# Mutating a minibinder against a probable molybdenum cofactor guanylyltransferase

The target is a probable molybdenum cofactor guanylyltransferase from Gemmatimonadota.

Target sequence: MHCTGVILAGGGATRFGGLPKGLELVGGRRIIDRVADALRDATDELLVVANDARAPDWLPGVRVAGDLRPGEGSLGGLHAALAHARGAVIVVAWDMPFVSTALLRRLRALGESGFDAALPESGSKRGVEPMCAWYAPPCLDAITAALDRGDRRVIAFFDAVRVARLSADAVATFGDPATLFLNVNTARERDAAERCARAQPDDATTERQDDA

Its site consists mostly of loops, rich in glycine and arginine. The binder is a helical miniprotein of 93 residues.

Starting design: MTEAQKELKEVLMEIFGFDEESAEKEVETVVEDFRDGEPFIKDFAEFAKEAKKEKGITNPDDLYDTFEREQGDDSDLAPLLEVLYKAYERKKQ

Predicted complex (target, then binder):
């Protein structure tokens, strides 16, 4: 099945007056660049879902689409992703600097084995990471129905589709879940992300002059 | 403490179950985490108090679910809710 890697770039600049979340640097690299790299190797093409007029400049050559249902949160972004994609999507929020390509490939393989959605288990309140997950086309109508009844929770549609969960033990084989799913929203989270970036082994055996 | 910070402290005690000292400490942490965050604190406290008053919400799990239904997970207030919910989870252990 064709699979589009989608960067969900909702929620522009914070009330703090900082850069839009995905444009922040972690270890000298924009978070959106880290997310794009992870998705590019797990999917057949990239898409940015964003409503910012500057979005075409963020990843030159990558298609940009806006929400079809403005004001509906990240579930509205997922709706736009599925509406604009060919086939299935892997979505990753643009504030998740340490997402693993290998994890994304595993989620895709799990979903393609007979499900409509495949999500990693995590320590979050919902027990899963809906904004680091694979979704198939049947999810679009289910999401539309949830939004039509005023339910903006990203899990609102899960009862209407076939959902697979990648177990916490399996997720842990790709790295520390607290690092894998770290979102950067606060000063403390940014500091944690910088520490993680410095501690990451450099896999430079495949890279040459990637720093400017 | 500002009025918004006092209101957040009340929310932490009444909905999140913090004792007064823990609530005050968490308000201080929020102030340090969110530069120029007074409008955040004010808006979140208003949301939580309305949820309690109008819907009888007195625990963090119900507040979280109500927040996501009504505000969405990409709300400007979502990072504050996440910080507070994580603090609540740490206290339960």
């Amino acid at each position: 099945m064709h699979c589009t890697g989608v960067i969900l770039a909702g929620g522009g600049a914070t009330r703090f007056g900082g850069l839009p979340k995905g444009l922040e640097l972690v270890g000298g690299r924009r978070i959106i660049d880290r997310v794009a790299d992870a998705l590019r190797d797990a999917t057949d093409e990239l898409l940015v879902v964003a409503n910012d007029a500057r979005a075409p400049d963020w990843l030159p050559g990558v298609r940009v689409a806006g929400d079809l249902r403005p004001g509906e949160g990240s579930l509205g972004g997922l709706h736009a992703a599925l509406a604009h994609a060919r086939g299935a999507v892997i979505v990753v929020a643009w504030d998740m600097p340490f997402v693993s390509t290998a994890l994304l490939r595993r989620l895709r393989a799990l979903g393609e084995s007979g499900f409509d959605a495949a999500l990693p288990e995590s320590g979050s309140k919902r027990g899963v990471e809906p904004m680091c997950a694979w979704y198939a086309p049947p999810c679009l109508d289910a999401i539309t129905a949830a939004l039509d009844r005023g339910d903006r929770r990203v899990i609102a549609f899960f009862d209407a589709v076939r959902v697979a969960r990648l177990s916490a033990d399996a997720v842990a084989t790709f790295g520390d879940p607290a690092t894998l799913f770290l979102n950067v929203n606060t000063a403390r989270e940014r500091d944690a992300a910088e520490r993680c970036a410095r501690a990451q082994p450099d896999d430079a055996t495949t890279e040459r002059q990637d720093d400017a | 403490m500002t009025e918004a910070q006092k209101e957040l402290k009340e929310v932490l005690m009444e909905i999140f179950g913090f004792d007064e000292e823990s609530a005050e400490k968490e308000v201080e942490t929020v102030v340090e985490d969110f530069r120029d965050g007074e409008p955040f604190i004010k808006d979140f406290a208003e949301f939580a108090k309305e949820a309690k008053k109008e819907k009888g919400i007195t625990n963090p799990d119900d507040l979280y679910d109500t927040f996501e239904r009504e505000q969405g997970d990409d709300s400007d207030l979502a990072p504050l809710l996440e910080v507070l919910y994580k603090a609540y989870e740490r206290k339960k252990q």

Every structure and binding effect described here is computed, and none is measured. Each round mutates the template, meaning the best design so far.

## Round 1: D33Y, F40L, R69E

Do these mutations improve or worsen binding?

Result: They greatly worsen predicted binding. In the template, binder Asp33 forms a salt bridge with target Arg188, while binder Phe40 and Arg69 rest against target Arg15 and Arg153, respectively. The variant cannot be placed reliably, so its contacts are unknown, though losing the charge pair may contribute.

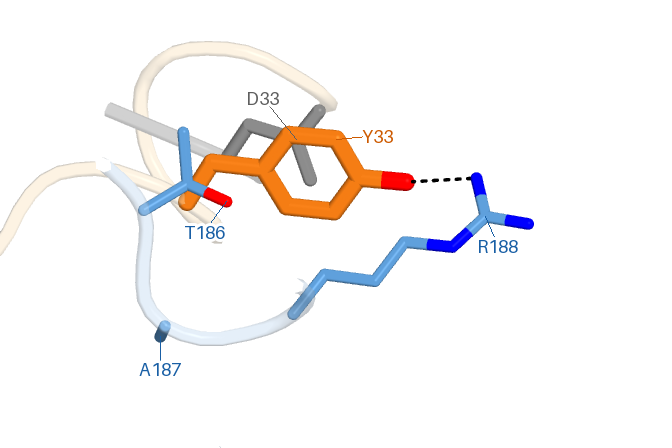
D33Y beside target Thr186, Ala187 and Arg188, with the old side chain gray, the new one orange and target residues blue. Throughout, dashed lines are the polar contacts of just the one model drawn; the text counts only contacts that most of the models share.

## Round 2: D43L, D73E, P79K

Do these mutations compromise recognition of the target?

Result: Yes, predicted recognition is compromised. Leucine cannot keep binder Asp43's salt bridge with target Arg15. The other mutations alter Asp73, which hydrogen-bonds to target Ser74, and Pro79, which lies against target Asn185. No dependable arrangement emerges to show which matters.

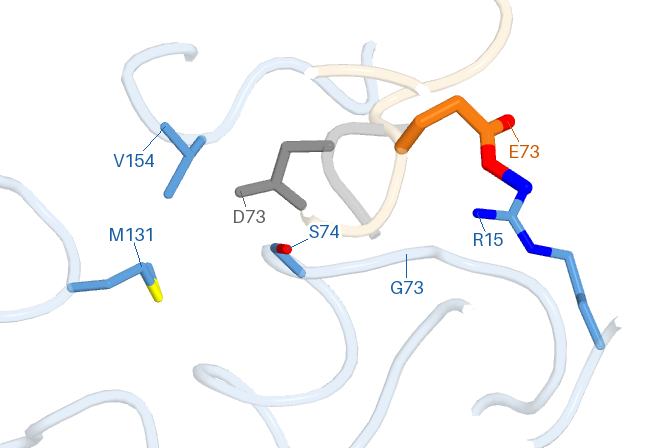
D73E with target Arg15, Gly73, Ser74, Met131 and Val154.

## Round 3: R35P, F40R, S75Q

Is this version a better binder than the template?

Result: Yes, it is predicted to be far better, and becomes the template. Binder Ser75 has no lasting contact, whereas the longer Gln75 reaches target Gly10 and Gly11 and hydrogen-bonds to target Lys21, a natural partner for its amide. Binder position 40 shifts from target Arg15 to Phe16. Pro35, like the arginine it replaces, holds no steady contact, but may stiffen its loop.

Elsewhere, binder Arg69 loses its backbone bond to target Arg152, and binder Asp74 leaves target Gly73. Gln75 is a plausible source of the gain, but is not tested alone.

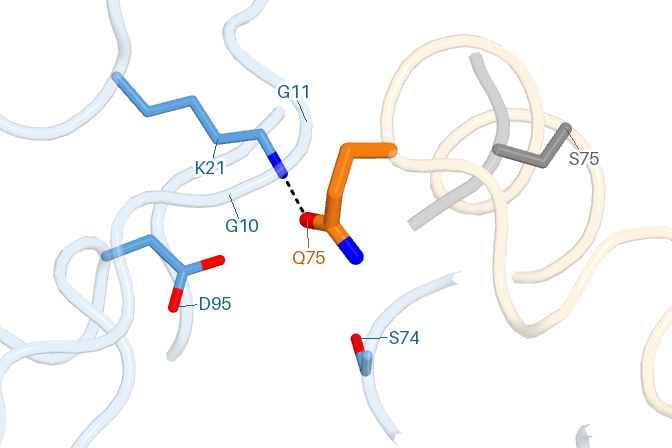
S75Q with target Gly10, Gly11, Lys21, Ser74 and Asp95.

## Round 4: D33E, R40Q, E89K

Is binding improved or worsened by this set?

Result: Predicted binding improves, and all three mutations carry forward. Binder Glu33 keeps aspartate's contacts, including the salt bridge with target Arg188, and adds hydrogen bonds to target Thr186 and the backbone of Ala187 and Arg188. Its extra methylene probably supplies the reach.

Binder Gln40 gives up target Phe16 and only grazes Ala13 and Thr14, while binder position 89 still lacks steady contact. Binder Pro35 now meets target Phe16, and binder Asp36 engages target Arg15 and Gly17, although binder Asp76 loses its salt bridge with that arginine.

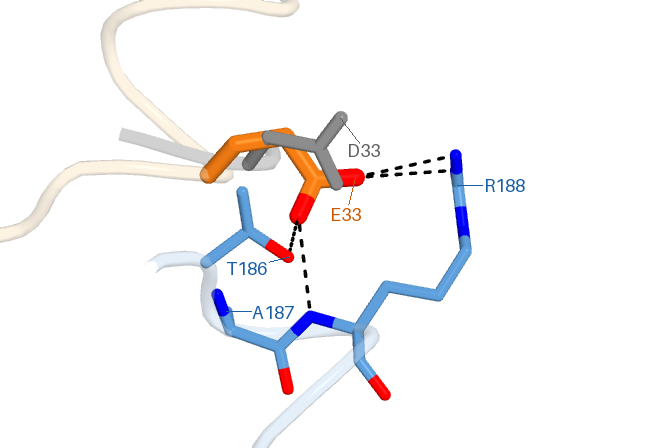
D33E with target Thr186, Ala187 and Arg188.

## Round 5: E68D, G72E, Q75Y

Does this combination compromise recognition?

Result: Yes, severely, in the prediction. In the template, binder Glu68 pairs with target Arg126, binder Gly72 bonds backbone to backbone with target Ser74, and binder Gln75 sits against target Gly10. The variant has no trustworthy placement. Larger side chains at 72 and 75 may crowd this close-fitting loop.

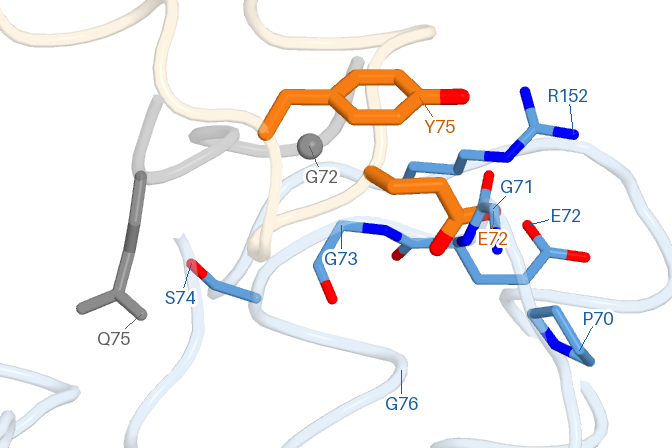
Q75Y and G72E laid onto the earlier design's pose, with target residues including Gly73, Ser74 and Arg152.

## Round 6: F34L, R69A, Q71K

Does this version bind better than the template?

Result: No, it is predicted to be much poorer. Binder Phe34 and Arg69 lie against target Thr186 and Arg153, respectively, while binder Gln71 only brushes target Gly73. Smaller side chains at 34 and 69 may sacrifice that packing, but the new contacts cannot be established.

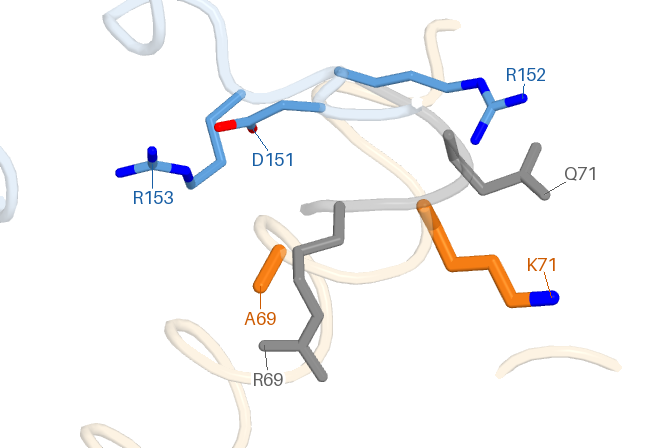
R69A and Q71K with target Asp151, Arg152 and Arg153.

## Round 7: E32D, F34W, P79Y

Do these mutations strengthen or weaken binding?

Result: They sharply weaken predicted binding. Binder Glu32 hardly reaches target Ala187, but binder Phe34 and Pro79 cover target Thr186 and Asn185. Bulkier rings may not fit there, an inference that the variant's uncertain placement leaves unchecked.

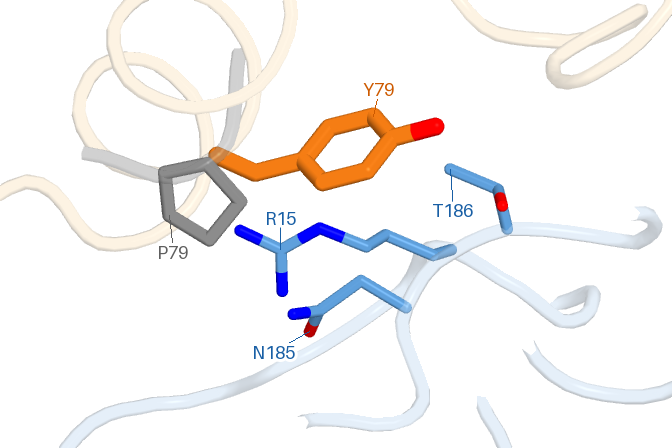
P79Y with target Arg15, Asn185 and Thr186.

## Round 8: T29N, T66A, Q71R

Is recognition compromised by these mutations?

Result: No, predicted recognition improves, and this becomes the template. Binder Asn29 gains a glancing contact with target Arg188, position 66 has no steady contact before or after, and binder Arg71 skims target Gly73 just as glutamine does. These contacts do not explain the gain.

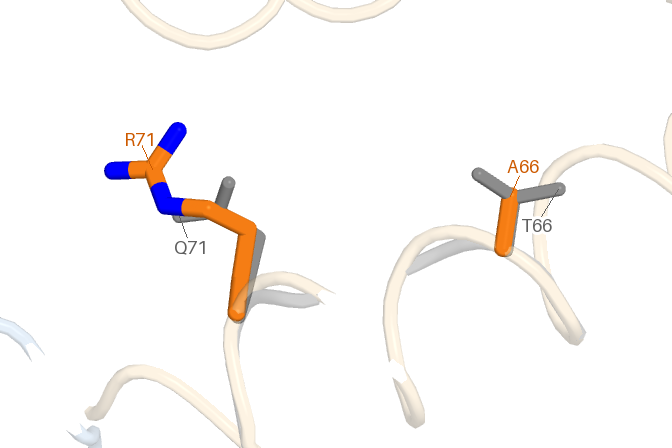
Q71R and T66A, with no target residue close enough to draw.

## Round 9: E33H, F34L, D76E

Is this variant a better binder than the template?

Result: No, its computed binding is far poorer, with no settled arrangement. Histidine removes the carboxylate that binder Glu33 presents to target Thr186 through Arg188, and leucine removes the neighboring Phe34 ring. Binder Asp76 hydrogen-bonds to the backbone of target Ala13 and Thr14, where a longer acid may overshoot.

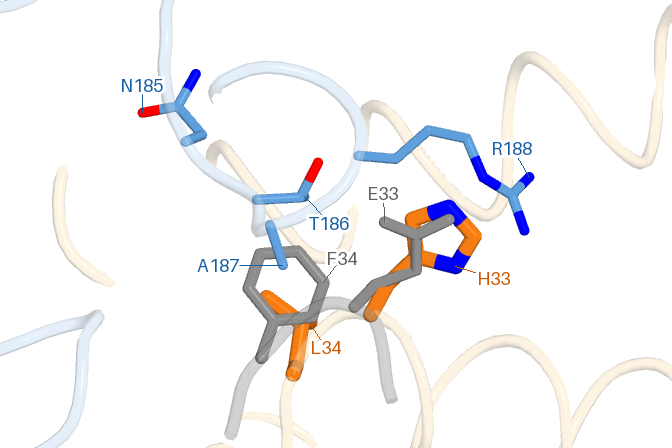
E33H and F34L with target Asn185, Thr186, Ala187 and Arg188.

## Round 10: E70A, D76H, P79Q

Does binding improve or worsen with this set?

Result: Predicted binding worsens greatly, and the new contacts are unresolved. Binder Glu70 bonds to target Arg152 through its backbone, which alanine could also do. Likelier costs are losing binder Asp76's hydrogen bonds to target Ala13 and Thr14, or binder Pro79's fit against target Asn185.

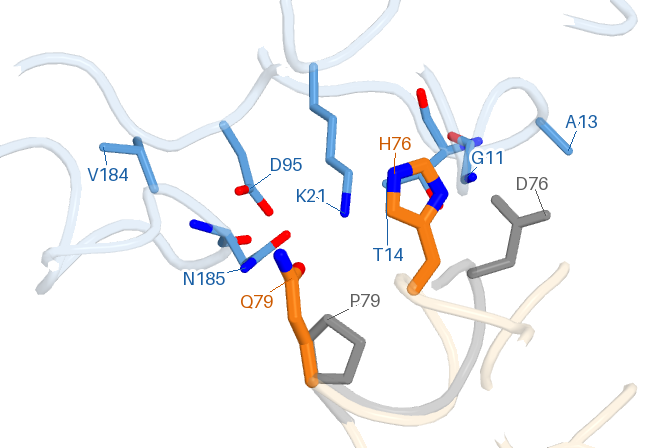
D76H and P79Q laid onto the earlier design's pose, with target residues including Gly11, Ala13, Thr14 and Asn185.

## Round 11: F34M, D36E, D73T

Do these substitutions compromise recognition?

Result: Yes, modelled recognition falls steeply. Binder Met34 scarcely reaches target Thr186, where phenylalanine packs. Binder Thr73 replaces the salt bridge to target Arg126 with a hydrogen bond. Binder Glu36 retains aspartate's bonds to target Gly17 and Gly18, but binder Tyr64 and Arg69 lose contacts. Both looser packing and lost charge may matter.

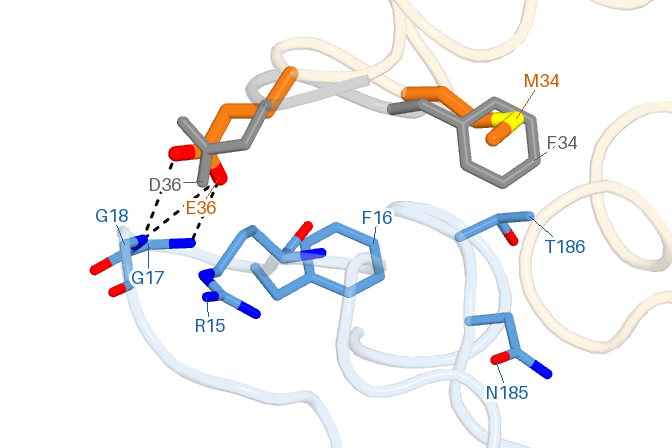
D36E and F34M with target Arg15 through Gly18, Asn185 and Thr186.

## Round 12: F34L, D36E, D73Q

Does this version outperform the template?

Result: No, it is expected to bind far more poorly. Binder Leu34 preserves packing with target Thr186, but binder Glu36 loses the bond to target Gly17. Binder Gln73 hydrogen-bonds to target Arg126 without a salt bridge. Rounds 11 and 12 both remove the ring at 34, lengthen 36 and neutralize 73, so these effects cannot be separated.

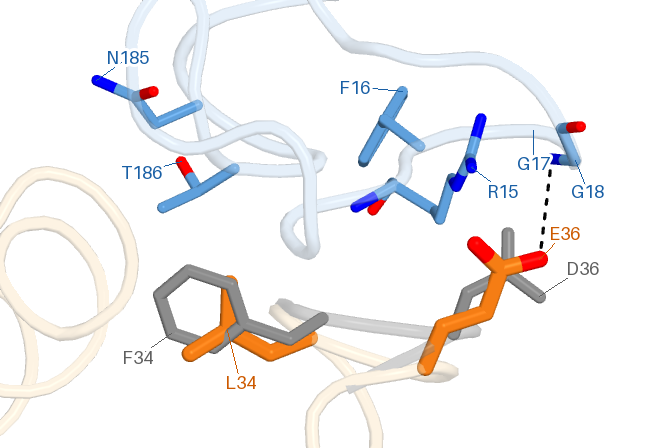
D36E and F34L with target Arg15 through Gly18, Asn185 and Thr186.

## Round 13: E33Q, D36T, D76E

Do these mutations help or hurt binding?

Result: They hurt predicted binding. Binder Gln33 keeps the backbone bonds to target Ala187 and Arg188 but, being neutral, loses the salt bridge. Binder Thr36 bonds to target Thr14 in place of Gly17 and Gly18, and binder Glu76 shifts from target Thr14 toward Gly12. Binder Asp73 also loses its salt bridge. The new hydrogen bonds apparently do not compensate.

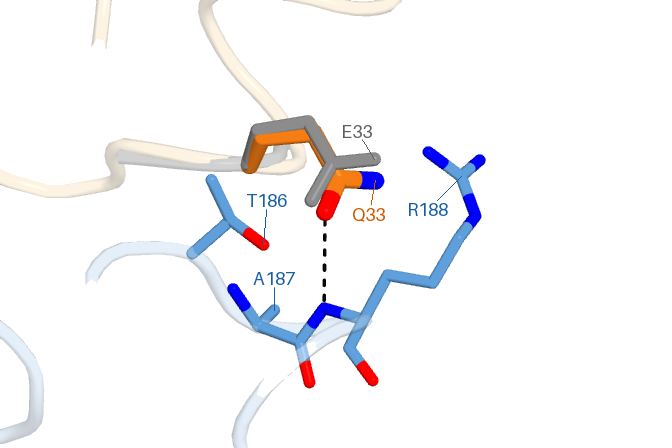
E33Q with target Thr186, Ala187 and Arg188.

## Round 14: E68D, R69M, E70R

Does this set compromise recognition?

Result: Yes, predicted recognition suffers badly, and no reliable complex emerges. Binder Glu68 is marginal in this template, but binder Arg69 forms a salt bridge with target Asp151 that methionine cannot make. E70R also adds positive charge near target Arg152, which may repel it.

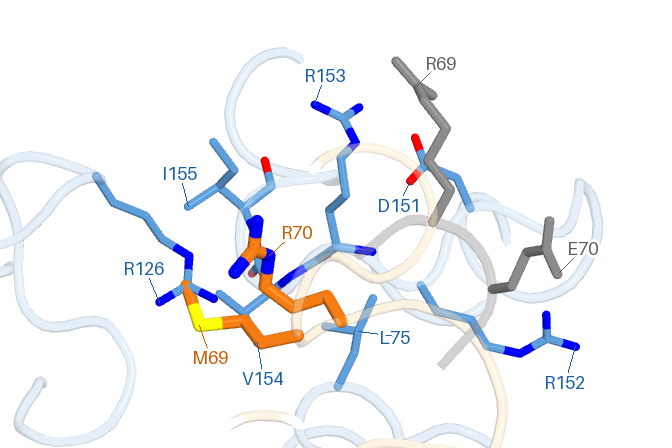
R69M and E70R laid onto the earlier design's pose, with target residues including Arg126, Asp151, Arg152 and Arg153.

## Round 15: R69E, D73Y, D76S

Is this a better binder than the template?

Result: No, it is predicted to be far poorer, and its placement is unclear. The mutations reverse the charge facing target Asp151, remove the acid paired with target Arg126, and shorten the side chain bonded to target Ala13 and Thr14. Any of these could be costly.

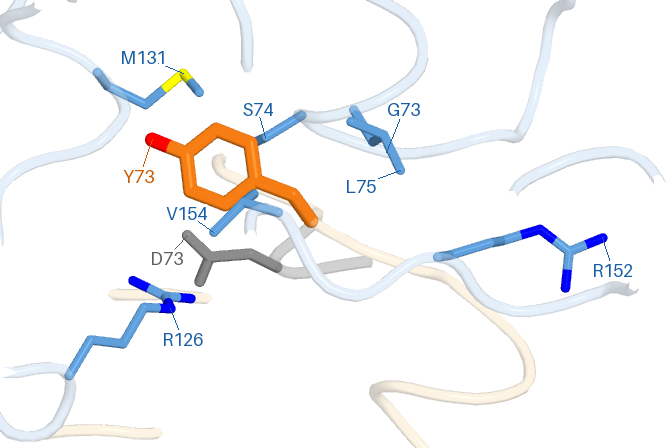
D73Y laid onto the earlier design's pose, with target residues including Ser74, Arg126 and Arg152.

## Round 16: E14A, E33D, R69E

Does this combination improve or worsen binding?

Result: It greatly worsens computed binding. Binder Asp33 keeps the salt bridge with target Arg188 but loses glutamate's hydrogen bonds, consistent with the role of reach suggested in round 4. Binder Glu69 loses steady contact with target Asp151 through Arg153, despite the arginines there. Binder position 14 has no stable contact either way.

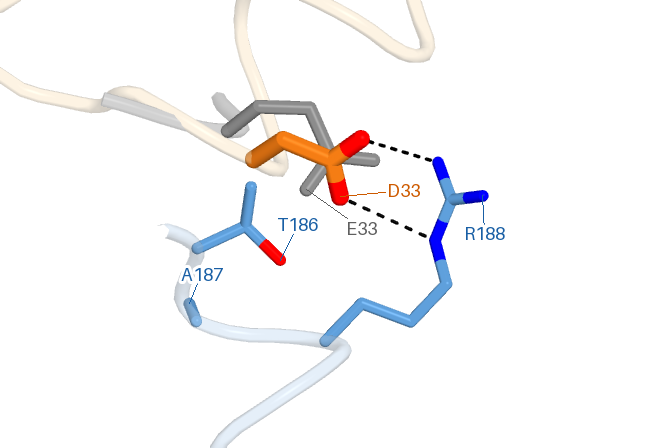
E33D with target Thr186, Ala187 and Arg188.

## Round 17: E33D, F34G, D36N

Is recognition compromised in this variant?

Result: Yes, the predicted loss is large. Binder position 33 is shortened again, position 34 loses the ring that meets target Thr186, and position 36 loses its charge beside target Gly17 and Gly18. Glycine may also loosen the loop, but the modelled complex is too uncertain to tell.

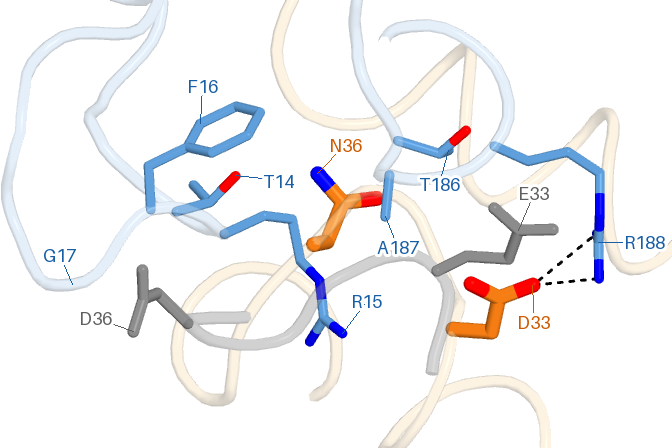
E33D and D36N with target Thr14 through Gly17 and Thr186 through Arg188.

## Round 18: E32V, Y64Q, D73S

Does this variant bind better than the template?

Result: No, predicted binding is much poorer. Binder position 32 remains marginal, and binder Gln64 trades tyrosine's packing against target Lys125 for a hydrogen bond. Binder Ser73 offers target Arg126 a hydrogen bond in place of a salt bridge, echoing rounds 11 and 12. Binder Pro35, Gly72 and Asp76 also lose contacts.

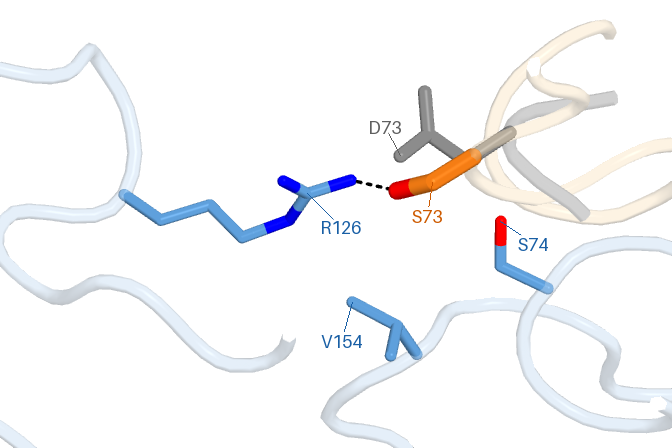
D73S with target Ser74, Arg126 and Val154.

## The final design

The round 8 design is the best overall, with predicted binding far better than at the start. It carries T29N, D33E, R35P, F40Q, T66A, Q71R, S75Q and E89K.

Final sequence: MTEAQKELKEVLMEIFGFDEESAEKEVENVVEEFPDGEPQIKDFAEFAKEAKKEKGITNPDDLYDAFERERGDDQDLAPLLEVLYKAYKRKKQ

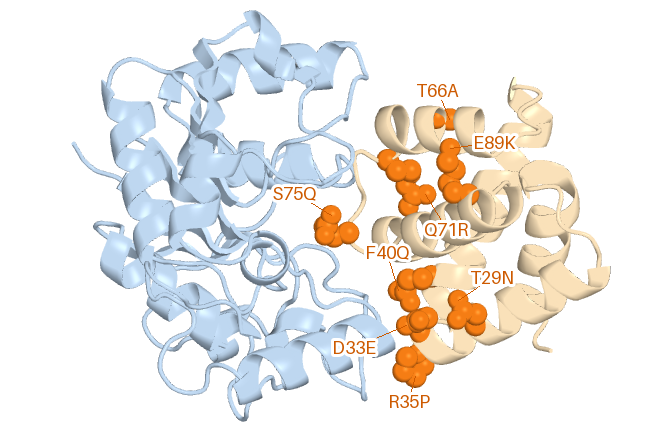
The whole final complex, with the target pale blue, the binder pale orange and side chains that differ from the start as orange spheres.

## What this target wants

Because mutations come in groups, preferences at single positions are inferences. The predictions favor acids of a particular length: binder Glu33 for target Thr186 through Arg188, binder Asp36 and Asp76 for the backbone of the target's glycine-rich loop, and binder Asp73 for target Arg126. Binder position 69 instead favors arginine, which pairs with target Asp151.

Around these, the favored binder packs Phe34, Pro35, Tyr64, Gln75 and Pro79 against target Thr186, Phe16, Lys125, Gly10 and Asn185, respectively, and keeps its small Gly72 beside target Ser74. The predictions disfavor combinations that neutralize or resize the key acids, replace binder Phe34 or Arg69, or add bulk at binder positions 72, 75 and 79.